The target was a PIN domain-containing protein from Nocardia.

Target sequence: MSVADHTALTSLARSPLFGQVIMRQFTQQRRIMVVPTVSLMAAMRAVDNIDELGRLLDNRVAVRWAELDAATAIRTGTTVPMADDHTEWPLVAPVVFTAQHLDMPVLTAKPELYRGYKVQIAPMP

Starting minibinder sequence: MIKSNSEFKKEIKKELKELLMRYYEKKRNGIPPSSELIERIFELFSKLNLEEALEFRRKFMKVLEEYEKKQ

All structures, gains, losses and neutral results described here were computed rather than measured.

## Design 1: R57D

The replacement R57D, in binder helix 3, was predicted to be damaging. Arginine had hydrogen-bonded to target S11 and the backbone of P125 while resting against F18. Aspartate touched F18 and P125 but made none of these bonds, although binder Y24 gained one to target S15. A negative charge may have been poorly suited to these nonpolar neighbors.

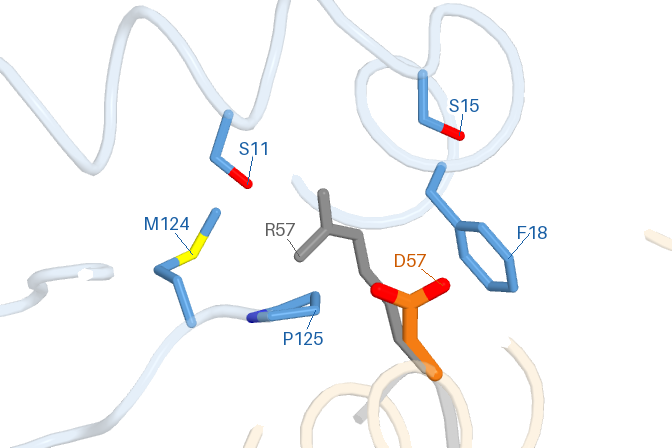
R57D, with the old side chain in gray, the new one in orange, and target S11, S15, F18, M124 and P125 in blue. Dashes in these pictures mark polar contacts in a single prediction; only those that persist from model to model count as bonds in the text.

## Design 2: Y23L and F45I

Combining Y23L in helix 1 with F45I in helix 2 gave a large predicted loss. In the starting design, binder Y23 lay against target L17, while binder F45 contacted target F18 and V21 and made a backbone hydrogen bond to Q25. The variant could not be placed reliably, and losing either aromatic ring might have been responsible.

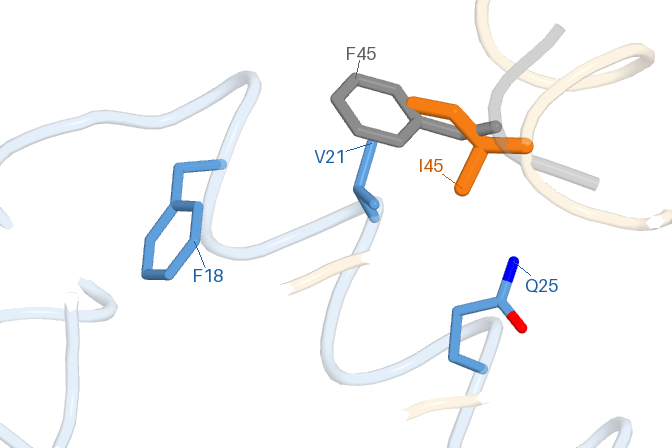
F45I beside target F18, V21 and Q25.

## Design 3: F42K

F42K, in helix 2, was computed to be unfavorable. Phenylalanine had spanned target L17, Q20, V21 and R24. Lysine kept the L17 contact and hydrogen-bonded to Q20, which apparently did not make up for the ring's broader coverage of the target helix.

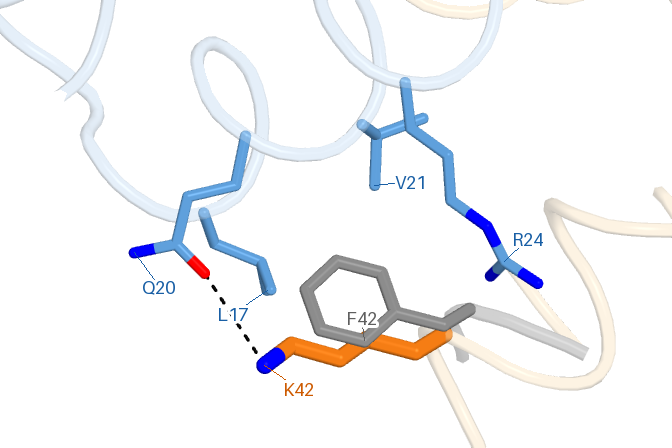
F42K with target L17, Q20, V21 and R24.

## Design 4: L50S and L54F

With L50S and L54F in helix 3, the design was inferior to the start by the score. Binder L50 had nestled against target I22, F26 and R31, and binder L54 against target I22 and M124. No dependable binding arrangement emerged. Serine may have offered too little nonpolar surface, or phenylalanine too much bulk, but their effects could not be separated.

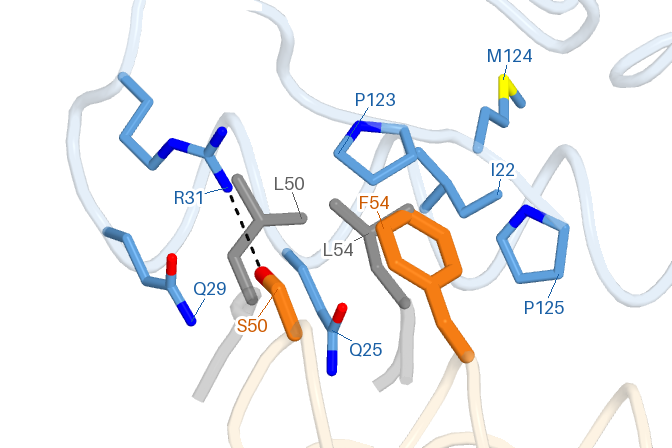
L50S and L54F among target I22, Q25, Q29, R31, P123, M124 and P125.

## Design 5: I41M and E51D

The pair I41M and E51D was predicted to destabilize the complex greatly. Binder I41, in helix 2, had made no consistent target contact, whereas E51, in helix 3, formed a salt bridge with target R31. The shorter aspartate might have struggled to reach that partner, but the variant's position was uncertain and I41M could also have contributed.

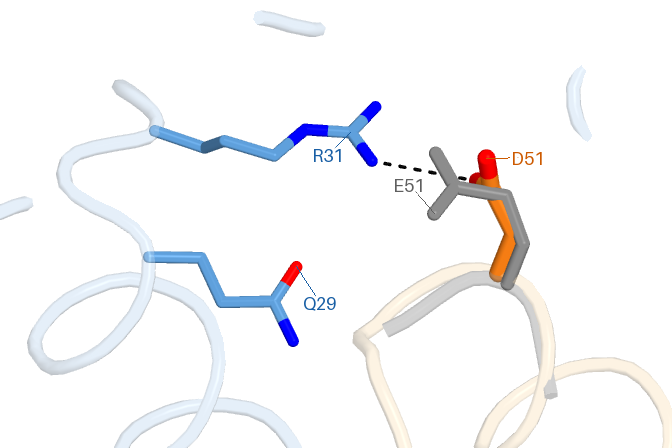
E51D near target Q29 and R31.

## Design 6: F45V

F45V, in helix 2, was computed to be highly unfavorable. The model gave no trustworthy placement for this binder. Valine is nonpolar but small, and it probably could not fill the space that the ring had occupied against target F18 and V21.

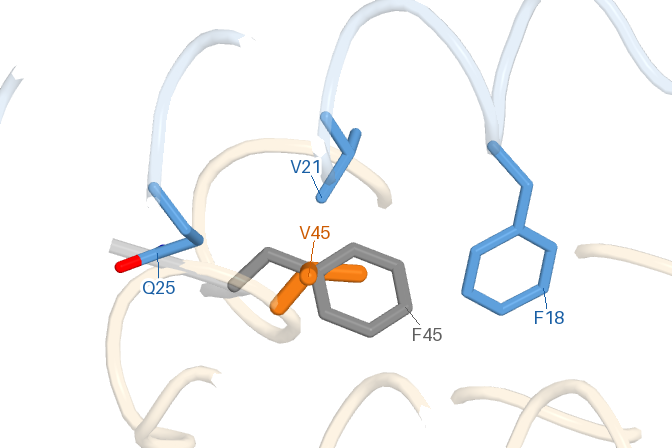
F45V with target F18, V21 and Q25.

## Design 7: F45K

A large predicted loss followed F45K, again without a well-defined complex. Lysine is longer than valine, but its flexible, charged side chain was presumably a poor substitute for a flat ring beside nonpolar target F18 and V21.

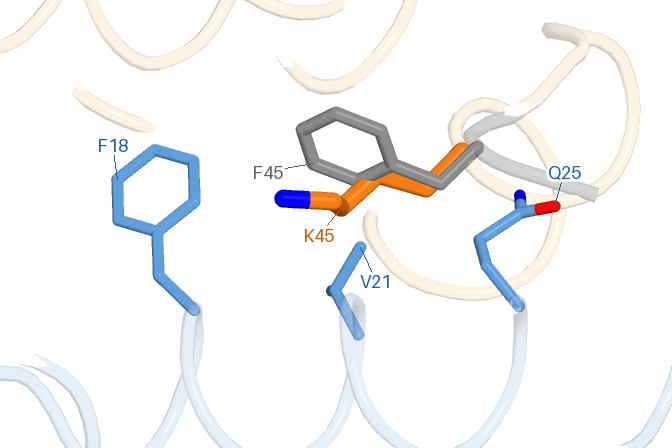
F45K, overlaid on the earlier design's pose, with target F18, V21 and Q25.

## Design 8: L54H

L54H, in helix 3, was predicted to destabilize the complex. Leucine had lain against target I22 and M124, both hydrophobic. Histidine's contacts could not be established, but its polar ring plausibly suited that surface less well.

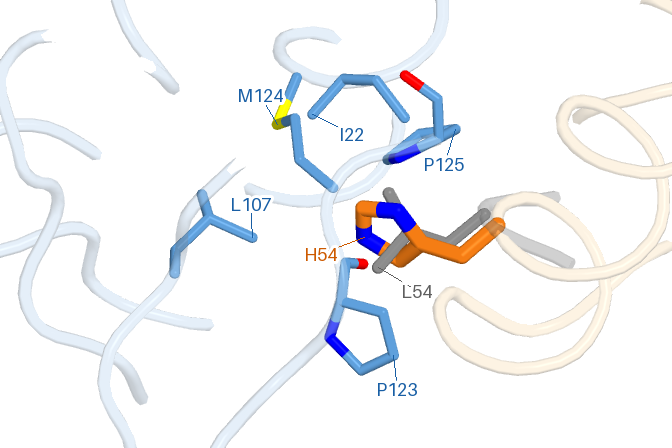
L54H near target I22, L107, P123, M124 and P125.

## Design 9: L54K

The L54K design was far inferior by the score, so the starting sequence remained the best design so far. Its binding geometry was unresolved. Together with histidine, lysine suggested that the patch at target I22 and M124 disfavored polar side chains, especially a charged one.

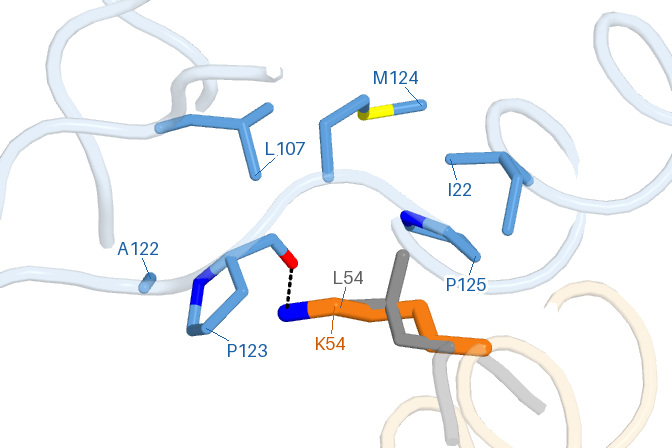
L54K near target I22, L107, A122, P123, M124 and P125.

## Design 10: A53T

A53T, in helix 3, produced a large predicted gain and was carried forward. Alanine had only grazed target Q25, whereas threonine both pressed against it and hydrogen-bonded to it. The added hydroxyl and methyl groups seemed well matched to this glutamine, outweighing a lost contact between binder L50 and target I22.

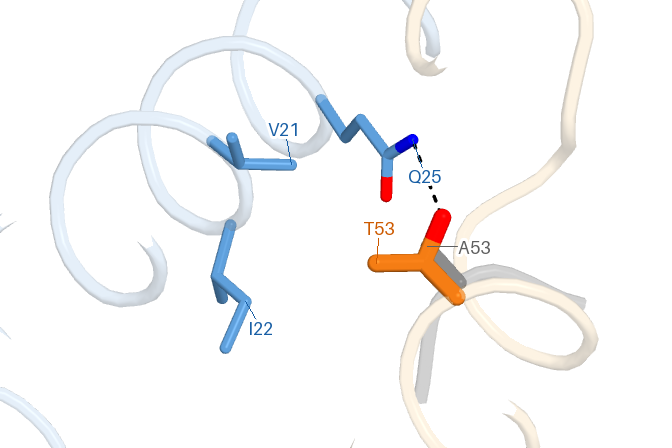
A53T beside target V21, I22 and Q25.

## Design 11: F42W

Added to the A53T design, F42W was predicted to be damaging. Of phenylalanine's target partners, L17, Q20, V21 and R24, tryptophan retained only R24. Binder I41, which by then touched target L17, also lost that contact. The larger ring probably could not lie along the target helix in the same way.

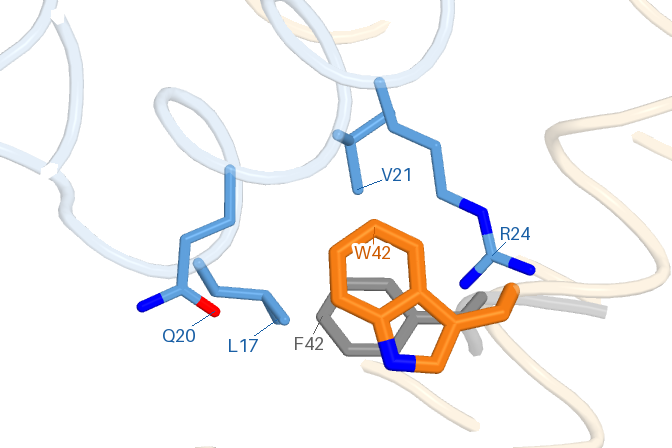
F42W with target L17, Q20, V21 and R24.

## Design 12: F45I

F45I, this time without Y23L, was computed to be strongly unfavorable relative to the best design so far. No reliable complex was obtained. Like valine, isoleucine indicated that hydrophobicity alone was insufficient beside target F18 and V21, and that the ring's size or shape mattered.

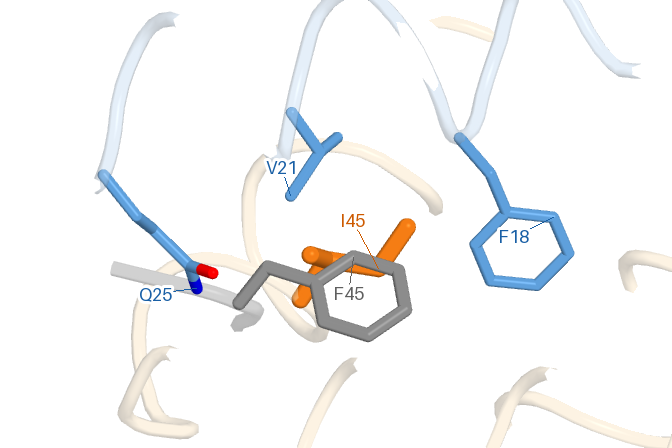
F45I next to target F18, V21 and Q25.

## Design 13: L50I

L50I, in helix 3, was predicted to be advantageous and joined A53T in the best design so far. Leucine had contacted target F26 and R31 and made a backbone hydrogen bond to Q29. Isoleucine lacked that bond but extended the packing to Q25 and Q29, while binder L54 regained contact with target M124. Branching closer to the backbone apparently improved the fit.

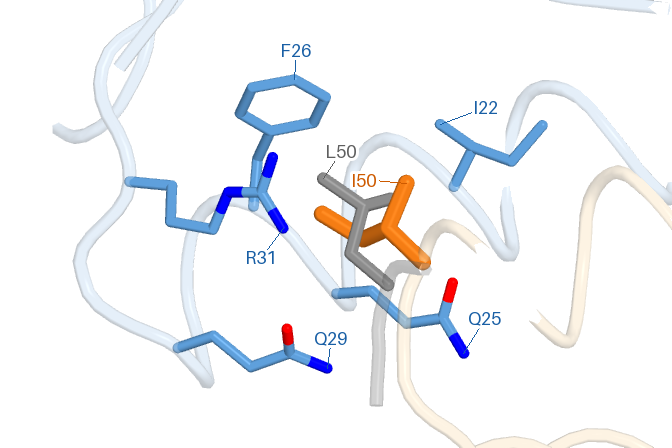
L50I among target I22, Q25, F26, Q29 and R31.

## Design 14: N49L

N49L, in the loop before helix 3, brought a large predicted loss and was set aside. Asparagine had only brushed target Q25 and Q29, and the variant could not be positioned with confidence. The contacts did not explain the result.

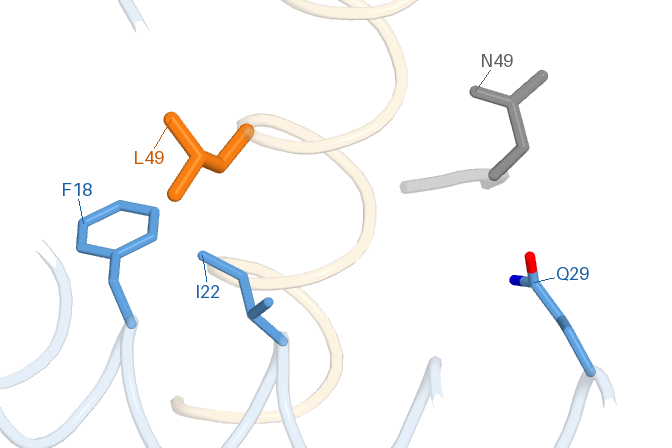
N49L, overlaid on the earlier design's pose, with target F18, I22 and Q29.

## Design 15: K10R

K10R, in helix 1, was predicted to be tolerated, with no clear benefit, and was not kept. Neither side chain engaged the target consistently, as might be expected for a neutral exchange of one positive residue for another.

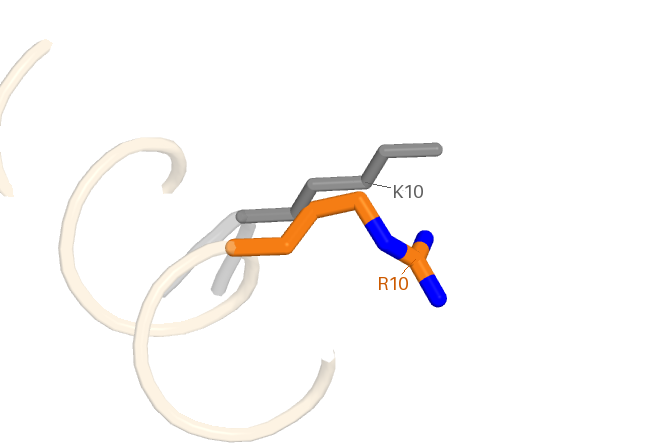
K10R, with no target residue close enough to be drawn.

## Design 16: R57L

The R57L design was about level with the best design so far by the score and was not adopted. Leucine gave up arginine's hydrogen bonds to target S11 and P125 for nonpolar contacts with F18, I22 and P125. Elsewhere, binder Y24 and I50 gained hydrogen bonds to target S15 and Q29, respectively, while binder F45, I50 and L54 lost some packing. These changes seemed to cancel, suggesting that arginine's bonds were replaceable.

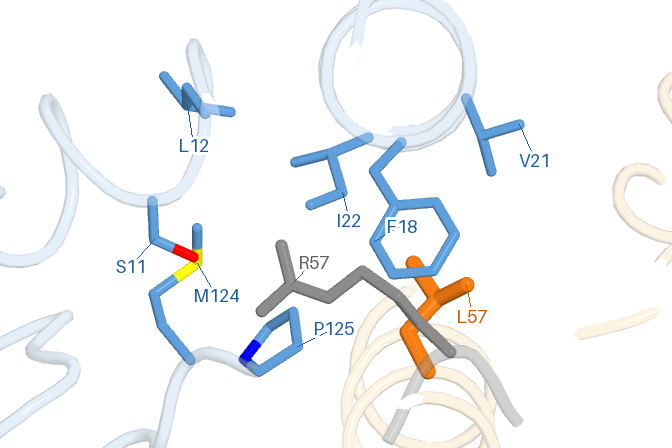
R57L among target S11, L12, F18, V21, I22, M124 and P125.

## Design 17: N49L and R57M

Together, N49L and R57M were computed to be favorable, and both were carried forward. Binder L49, like asparagine, only skimmed target Q25 and Q29. Methionine lost arginine's hydrogen bonds but reached target F18, V21, I22 and P125. Binder Y24, I50 and R58 gained hydrogen bonds to target S15, Q29 and the P123 backbone, respectively, although binder F45, L54 and F56 each lost packing.

A flexible, nonpolar methionine plausibly suited this hydrophobic patch. However, R57M was never tested alone, and N49L alone had been strongly unfavorable, so the gain could be assigned only to the pair.

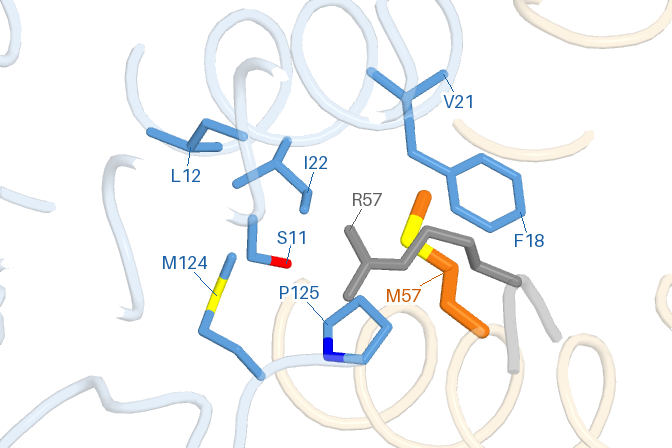
R57M among target S11, L12, F18, V21, I22, M124 and P125.

## Design 18: M57Y and R58M

M57Y with R58M, both in helix 3, was predicted to be roughly neutral, and neither was retained. Tyrosine kept contact with target F18 and P125 but not V21 or I22. Binder M58 still lay along target P123, M124 and P125, without arginine's hydrogen bond. Target F18 lost binder L20, F60 and M61 as neighbors but gained L54, and binder I50 added packing against target Q29. The new contacts may have offset the losses.

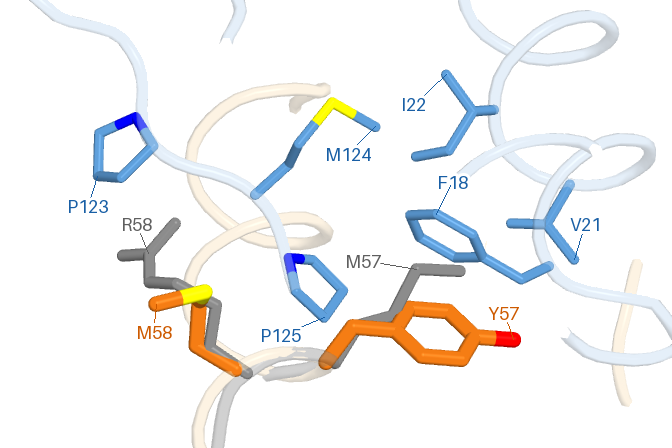
M57Y and R58M with target F18, V21, I22, P123, M124 and P125.

## The resulting binder

Design 17, carrying N49L, L50I, A53T and R57M, was the best overall. It was far superior to the start by the score, and its interface was predicted with confidence.

Final sequence: MIKSNSEFKKEIKKELKELLMRYYEKKRNGIPPSSELIERIFELFSKLLIEETLEFMRKFMKVLEEYEKKQ

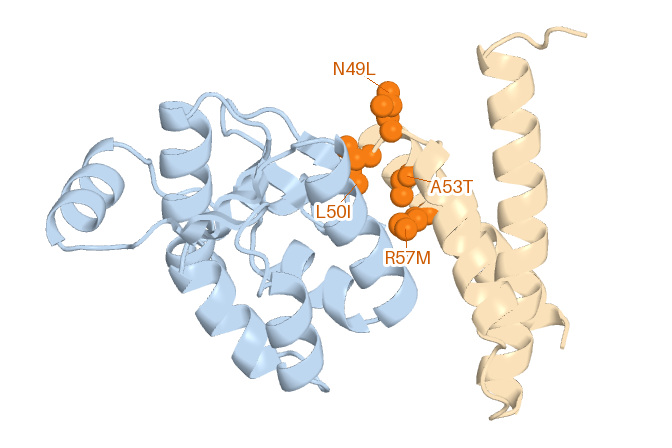
The final complex, with the target in pale blue, the binder in pale orange and the side chains that differ from the start as orange spheres.

The predictions favored a binder that covered target L17, F18, V21 and I22 with nonpolar side chains and hydrogen-bonded to Q25. On the binder, that meant phenylalanine at 42 and 45, isoleucine at 50, threonine at 53 and leucine at 54. Methionine at 57 was favored together with leucine at 49. Binder L20, F60 and M61 completed the cover over target F18, while binder E51 paired with target R31 and binder R58 lay along target P123 to P125.

The predictions argued against smaller or charged residues at binder position 45, lysine or tryptophan at 42, polar residues at 54, aspartate at 57, and N49L on its own.